# Side-chain choices in a nanobody against a PaaI family thioesterase

The target was a PaaI family thioesterase from Bacillaceae.

Target sequence: MTTNYTKNIGQSEFSNLLEIKTVQFEKGDVILQLEIDEKHINGIDTVHGGVIATLIDNIIGATITSIVNLPSTTINLNIQYLSPATSGVLSAKANMLHIGYKIVTGEGIIADEKGNVIAKGTGTFKILHPKSQEIN

Starting nanobody, numbered sequentially along the chain: QVQLVESGGGLVQAGGSLRLSCAASGSISSILIMGWYRQAPGKQREVVATSLAGGPTNYADSVKGRFTISRDNDKNTVDLQMNNLKPEDTADYYCRAAIVDERFSLQGYWGQGTQVTVSS

Predicted complex (target, then binder):
């Protein structure tokens, strides 16, 4: 059994509040899911854009961790909201666009249960290296 | 290029069972969804059952308790065990998958279908 990388990414109080679940965790091949619930819904009966953004942030971050086995912090996200989501389960997948020693750029997609793309995003993340191994 | 190939259709008497199978092959990075749809003569295609990566499943109300979807991620297959078949289940059955390809694009694929006929 692989040691629990999701413990470092998926164990935040915020991720637990949103009930984001890791359903696959292999090197560079991570899938997150979120079962839509009333707490995710905004005042116009669709999933809140902040929930979608969190899912994209988490999928890119978890995928980085699956590759480098180190935590990272978000520098920026750019998100396009392509279709509203209202019910069911959302699935998230990420791809790395560039992996440097300190900086990683990745992309993510969110799909609904029918295979429609709900959102796409890109993000830049900083890998948090132990101080004795950091390069300034 | 992804291909879905179904098998297992045929003629069965009411109350009988059939197992459909679908295998995905080709340029696959990740399969997010696999499922079965059906289309009876003169009707629109409808979802029968879906299976998400990680295990969540969903069934049409008309088949719940009688049909079971199962997925093998190692073989990229999805099966539909159909028990207690009724004449109303007569249709062309289609496998569908939503797949992230090697260019990181989410694409939908359909099989060519397999006919299920349930006689009284």
């Amino acid at each position: 059994m692989t040691t629990n990388y999701t413990k470092n990414i998926g164990q935040s109080e915020f991720s637990n509040l949103l009930e984001i679940k890791t359903v696959q965790f292999e090197k560079g091949d991570v899938i997150l899911q979120l079962e839509i619930d009333e707490k995710h819904i905004n005042g116009i009966d669709t999933v809140h854009g902040g929930v979608i953004a969190t899912l994209i942030d988490n999928i890119i971050g978890a995928t980085i961790t699956s590759i480098v086995n180190l935590p990272s912090t978000t520098i920026n996200l750019n998100i396009q909201y392509l279709s509203p989501a209202t019910s069911g389960v959302l699935s998230a997948k990420a791809n790395m666009l560039h992996i440097g020693y300190k900086i990683v750029t990745g992309e993510g997609i969110i799909a609904d249960e029918k295979g429609n793309v709900i959102a796409k995003g890109t993000g830049t993340f900083k890998i948090l290296h132990p101080k004795s191994q950091e390069i300034n | 290029q992804v291909q879905l190939v179904e098998s297992g259709g045929g003629l069965v008497q009411a109350g009988g069972s059939l197992r459909l199978s679908c295998a995905a092959s080709g340029s696959i990075s990740s399969i997010l969804i696999m499922g079965w749809y059906r289309q009876a003569p003169g009707k629109q295609r409808e979802v029968v059952a879906t299976s998400l990566a990680g295990g969540p499943t969903n069934y049409a109300d008309s088949v719940k308790g009688r049909f079971t979807i199962s997925r093998d991620n190692d073989k990229n297959t999805v099966d539909l065990q159909m028990n207690n078949l009724k004449p109303e289940d007569t249709a062309d059955y289609y496998c569908r998958a939503a797949i992230v390809d090697e260019r990181f694009s989410l694409q939908g694929y359909w099989g060519q279908g397999t006919q299920v006929t349930v006689s009284s």

All structures and binding outcomes here were computed, and none was measured.

## CDR1 and CDR2 beside the target's E113 loop

The first mutant combined I33L in CDR1 with L52F in CDR2. The binder's I33 had packed against the target's E113 and K114, and its L52 against the target's V89 and E113. Predicted binding suffered greatly. L33 touched only E113, while F52 kept the leucine's partners and added the target's Q33. The ring may have been too bulky, but the two effects could not be separated.

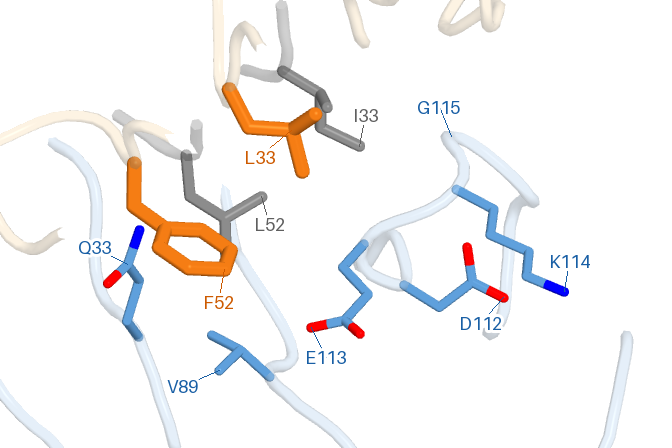
I33L and L52F near the target's Q33, V89, E113 and K114, with old side chains in gray, new ones in orange and target residues in blue. Each close-up shows one of several predicted models, with close polar atoms joined by dashes; the text counts only contacts that most of the models share.

I33H alone replaced the isoleucine that lay against the target's E113 and K114. Incorporating it was predicted to reduce affinity. The histidine retained only E113, although the binder's L106 gained the target's I109 and A111. A polar ring probably fitted the nonpolar stems of the loop's side chains less well than a branched hydrocarbon.

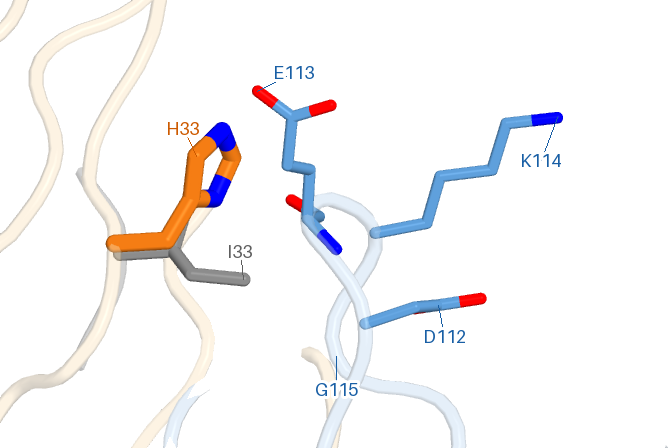
I33H beside the target's D112, E113, K114 and G115.

L52H exchanged the leucine resting on the target's V89 and E113. In computed binding, the advantage went to the parent sequence. H52 kept both partners, but the binder's I33 lost the target's K114. Histidine was probably a poorer match than leucine for the hydrophobic V89.

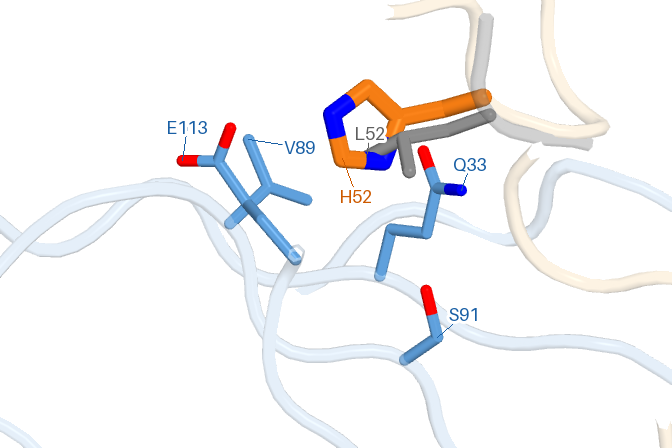
L52H with the target's Q33, V89, S91 and E113.

## CDR3 on the target's strands

The next mutant paired I33A with F104Y. The binder's I33 had touched the target's E113 and K114, while F104 had spread across the target's K93, A94, N95, E107, G108 and I109. Given both mutations, modelled binding dropped steeply. A33 kept only E113, and Y104 only N95. New hydrogen bonds from the binder's Y37 and R96 to the target's backbone apparently could not compensate for the lost packing.

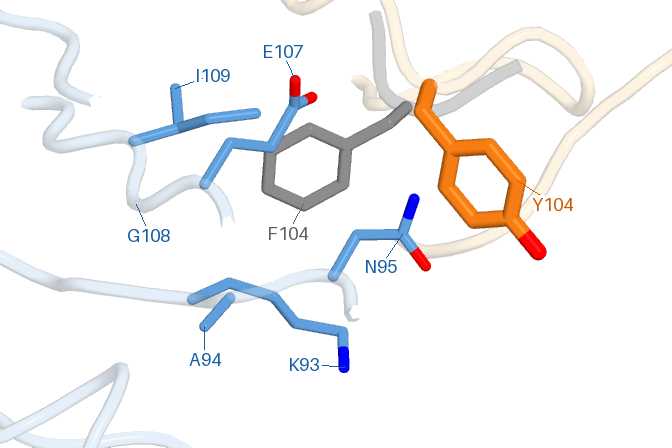
F104Y, from the double mutant, with the target's K93 to N95 and E107 to I109.

F104Y was then made alone, adding a hydroxyl to the ring that covered those two strands. With it, the predicted association deteriorated severely, and the mutant could not be placed reliably on the target. This mutation was therefore sufficient for a large loss. The site may have offered the hydroxyl neither room nor a hydrogen-bonding partner.

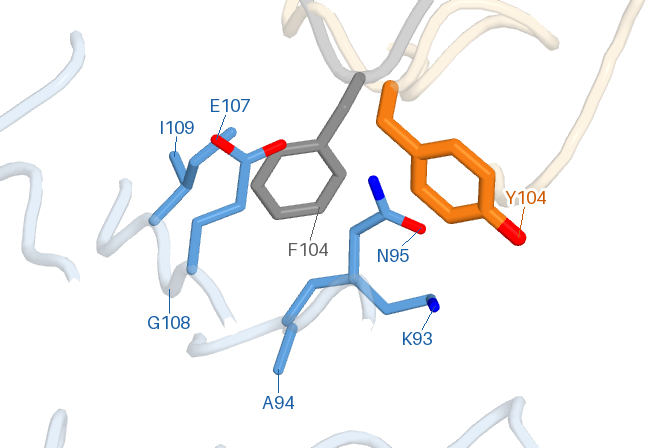
F104Y alone, near the target's K93, A94, N95, E107, G108 and I109.

## The target contacts of CDR1 and CDR2

S30G removed the small CDR1 side chain that rested on the target's K93. Binding was predicted to suffer. G30 only grazed the target's D29 and K93, although the binder's V100 now reached K93. Glycine gave up some packing and may also have loosened the loop.

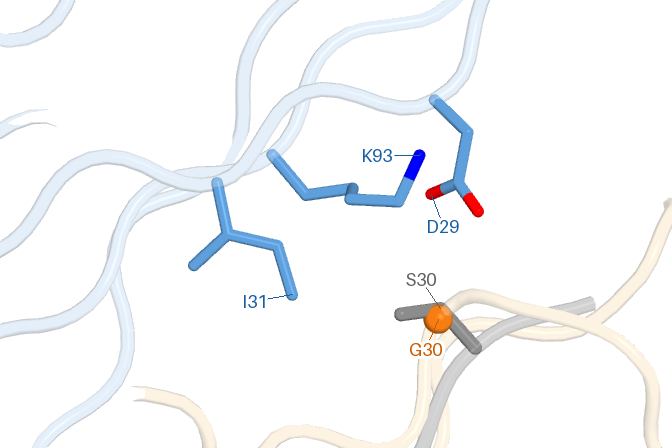
S30G near the target's D29, I31 and K93.

Another mutant joined I33A to L52F, replacing the isoleucine on the target's E113 and K114 and the leucine on its V89 and E113. Incorporating the pair was expected to reduce affinity sharply. A33 touched only E113, and F52 again added the target's Q33. Two heavy losses now shared L52F, which cast suspicion on the ring, though it was never tested alone.

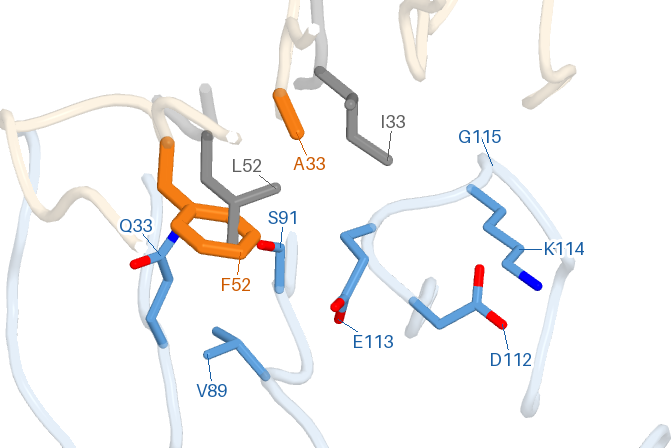
I33A and L52F among the target's Q33, V89, S91, E113 and K114.

G54L placed a side chain on a CDR2 glycine that had only brushed the target's V23. The parent sequence held a large advantage in predicted binding. L54 packed against the target's V23 and Q24, but the binder's I33 lost the target's K114 and its L52 lost E113. The added bulk may have nudged CDR2 out of place, or the turn may have needed glycine's backbone freedom.

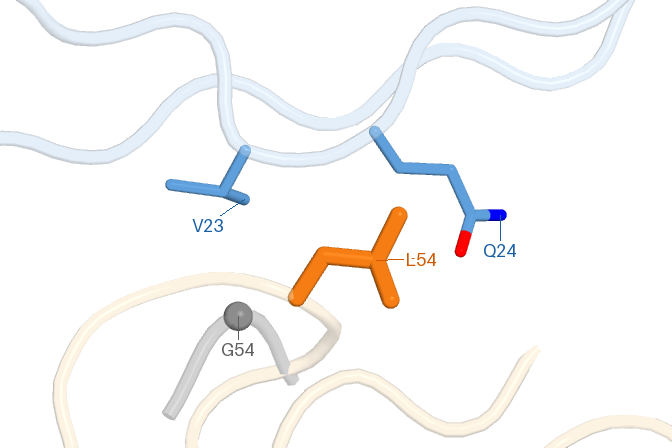
G54L beside the target's V23 and Q24.

I33V and N58K were introduced together. The binder's I33 had packed on the target's E113 and K114, and its N58 had formed a hydrogen bond to E113. Given this pair, computed binding rose, and the mutant became the parent sequence. K58 packed against E113 and formed a salt bridge with it, while V33 touched E113 alone. Elsewhere, the binder's L32, V100 and L106 gained the target's S91, I109 and A111, respectively, and its L52 lost E113.

Pairing opposite charges was a plausible source of the gain, although neither mutation was isolated. Every replacement at position 33 had lost K114, including this one, so that contact could not by itself explain the earlier declines.

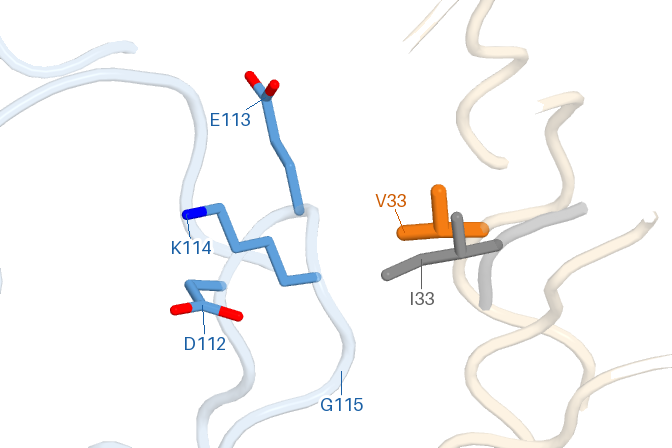
I33V, from the double mutant, beside the target's D112 to G115.

K58R changed the new lysine, which lay along the target's E113 and paired with its charge. With arginine, the predicted association seemed to hold, and the parent sequence kept its lysine. R58 preserved the salt bridge without the packing, and the binder's L52 regained E113. Positive charge appeared to matter more than which side chain supplied it.

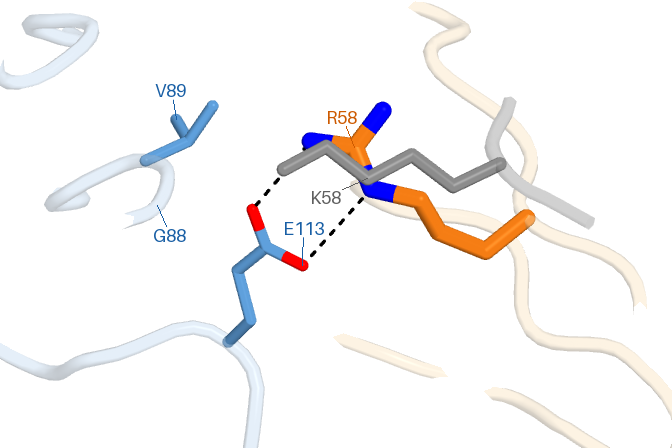
K58R with the target's G88, V89 and E113.

A53P and G54H altered neighboring CDR2 positions. The binder's A53 had packed on the target's I31 and made a backbone hydrogen bond to its Q33, while G54 had barely reached the target's V23. Modelled binding suffered. P53 kept both interactions and H54 packed on V23, so the contacts did not explain the decline. Either mutation might have strained the turn.

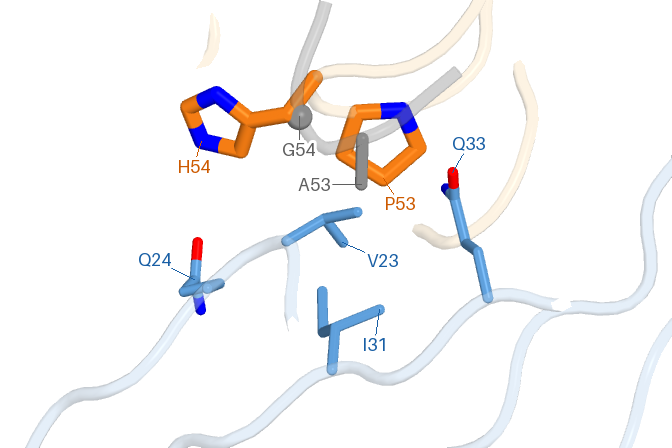
A53P and G54H near the target's V23, Q24, I31 and Q33.

G54W put the largest amino acid in place of the same glycine at the edge of the target's V23. Incorporating it was predicted to reduce affinity greatly. W54 reached the target's V23, Q24 and I31. Every replacement of G54 had thus added contact in a mutant that fared worse, suggesting that a compact, flexible turn was worth more than extra packing.

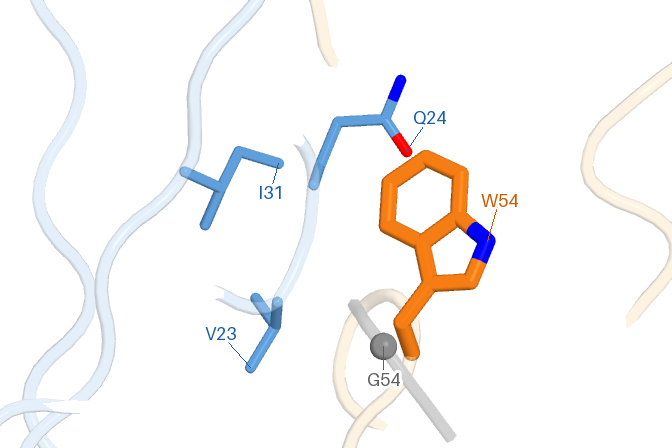
G54W against the target's V23, Q24 and I31.

## Around the target's K93 and G115

S29D introduced a negative charge at a CDR1 serine that had no consistent contact with the target. In predicted binding, mutant and parent sequence roughly tied, and the mutation was not kept. The binder's D29 formed a salt bridge with the target's K93. At an exposed edge, such a pair may only repay the cost of taking both charges partly out of water.

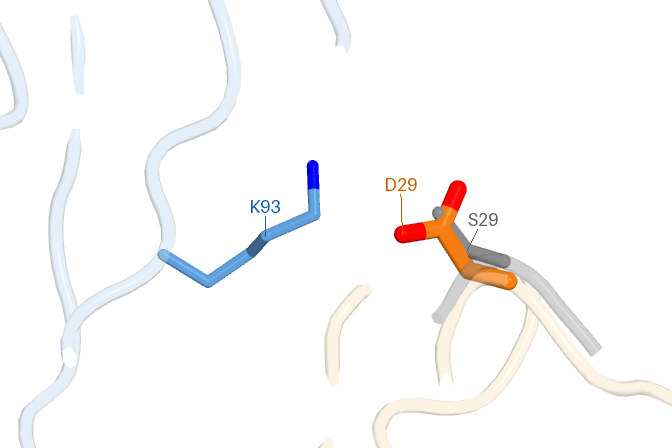
S29D beside the target's K93.

F104G removed the ring spanning the target's K93 to N95 and E107 to I109. Given this mutation, computed binding dropped. G104 made only a backbone hydrogen bond to N95, while the binder's L32 reached K93 and its Y37 bonded to the backbone of the target's K114. Together with the tyrosine results, this suggested that the site needed a broad nonpolar side chain that fitted closely.

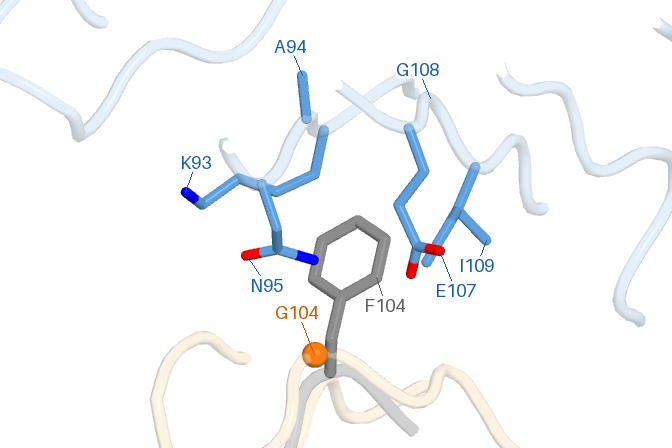
F104G with the target's K93, A94, N95, E107, G108 and I109.

A98Y enlarged a CDR3 alanine that had only skimmed the target's G115. With tyrosine, the modelled association deteriorated markedly, and no dependable binding arrangement emerged. There were no reliable new contacts to interpret, but a large ring so near the target's loop probably lacked room.

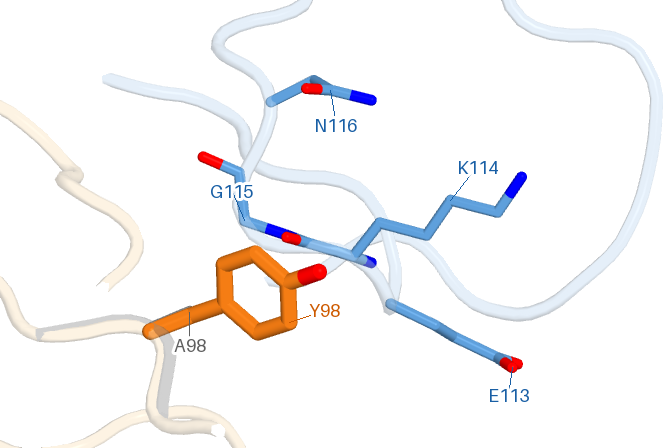
A98Y laid onto the parent sequence's pose, near the target's E113, K114, G115 and N116.

## CDR2 near the target's Q33

P56R replaced a proline that had made only glancing contact with the target's Q33. Predicted binding improved, and the mutant became the parent sequence. R56 formed a salt bridge with the target's E35. The binder's K58 kept its bridge to the target's E113 but no longer packed against it, while L52 regained E113 and V100 reached the target's K93. The long, positive side chain probably helped by engaging a previously unused acidic residue.

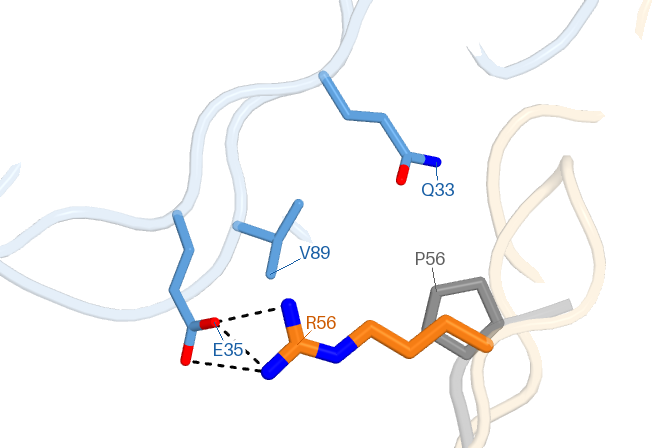
P56R with the target's Q33, E35 and V89.

## What the predictions favored

The best design carried I33V, N58K and P56R. It was predicted to bind far better than the starting nanobody, with a confidently modelled interface.

Final sequence: QVQLVESGGGLVQAGGSLRLSCAASGSISSILVMGWYRQAPGKQREVVATSLAGGRTKYADSVKGRFTISRDNDKNTVDLQMNNLKPEDTADYYCRAAIVDERFSLQGYWGQGTQVTVSS

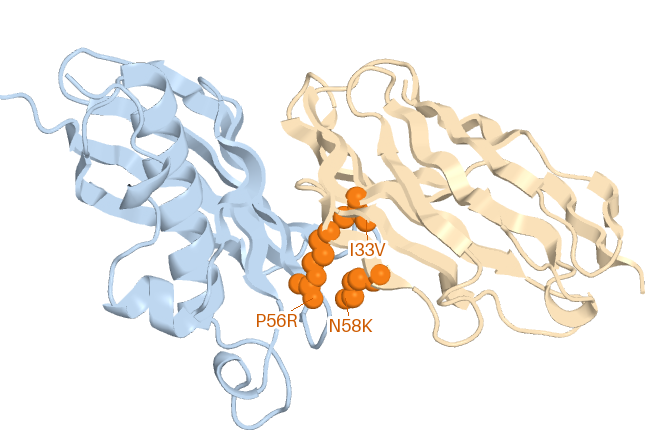
The whole final complex, with the target in pale blue, the binder in pale orange and side chains that differ from the start as orange spheres.

The predictions favored a binder that combined close nonpolar packing with positive charges facing the target's glutamates. Arginine at binder position 56 paired with the target's E35, and either lysine or arginine at 58 paired with its E113. Phenylalanine at 104 covered the target's strands around N95 and G108, flanked by the binder's V100 and L106. Modest aliphatic side chains suited positions 33 and 52, beside the target's E113 and V89, and serine at 30 rested on its K93. The binder's A53 backbone and R96, whose arginine was never varied, supplied hydrogen bonds to the target's Q33 and K114 backbone, respectively.

The predictions argued against tyrosine or glycine at binder position 104, glycine at 30, rings at 33 or 52, and bulky replacements for G54 or A98. Extra contacts alone were a poor guide: larger side chains at 54 touched more of the target yet lowered predicted binding, and a salt bridge from position 29 left it about level.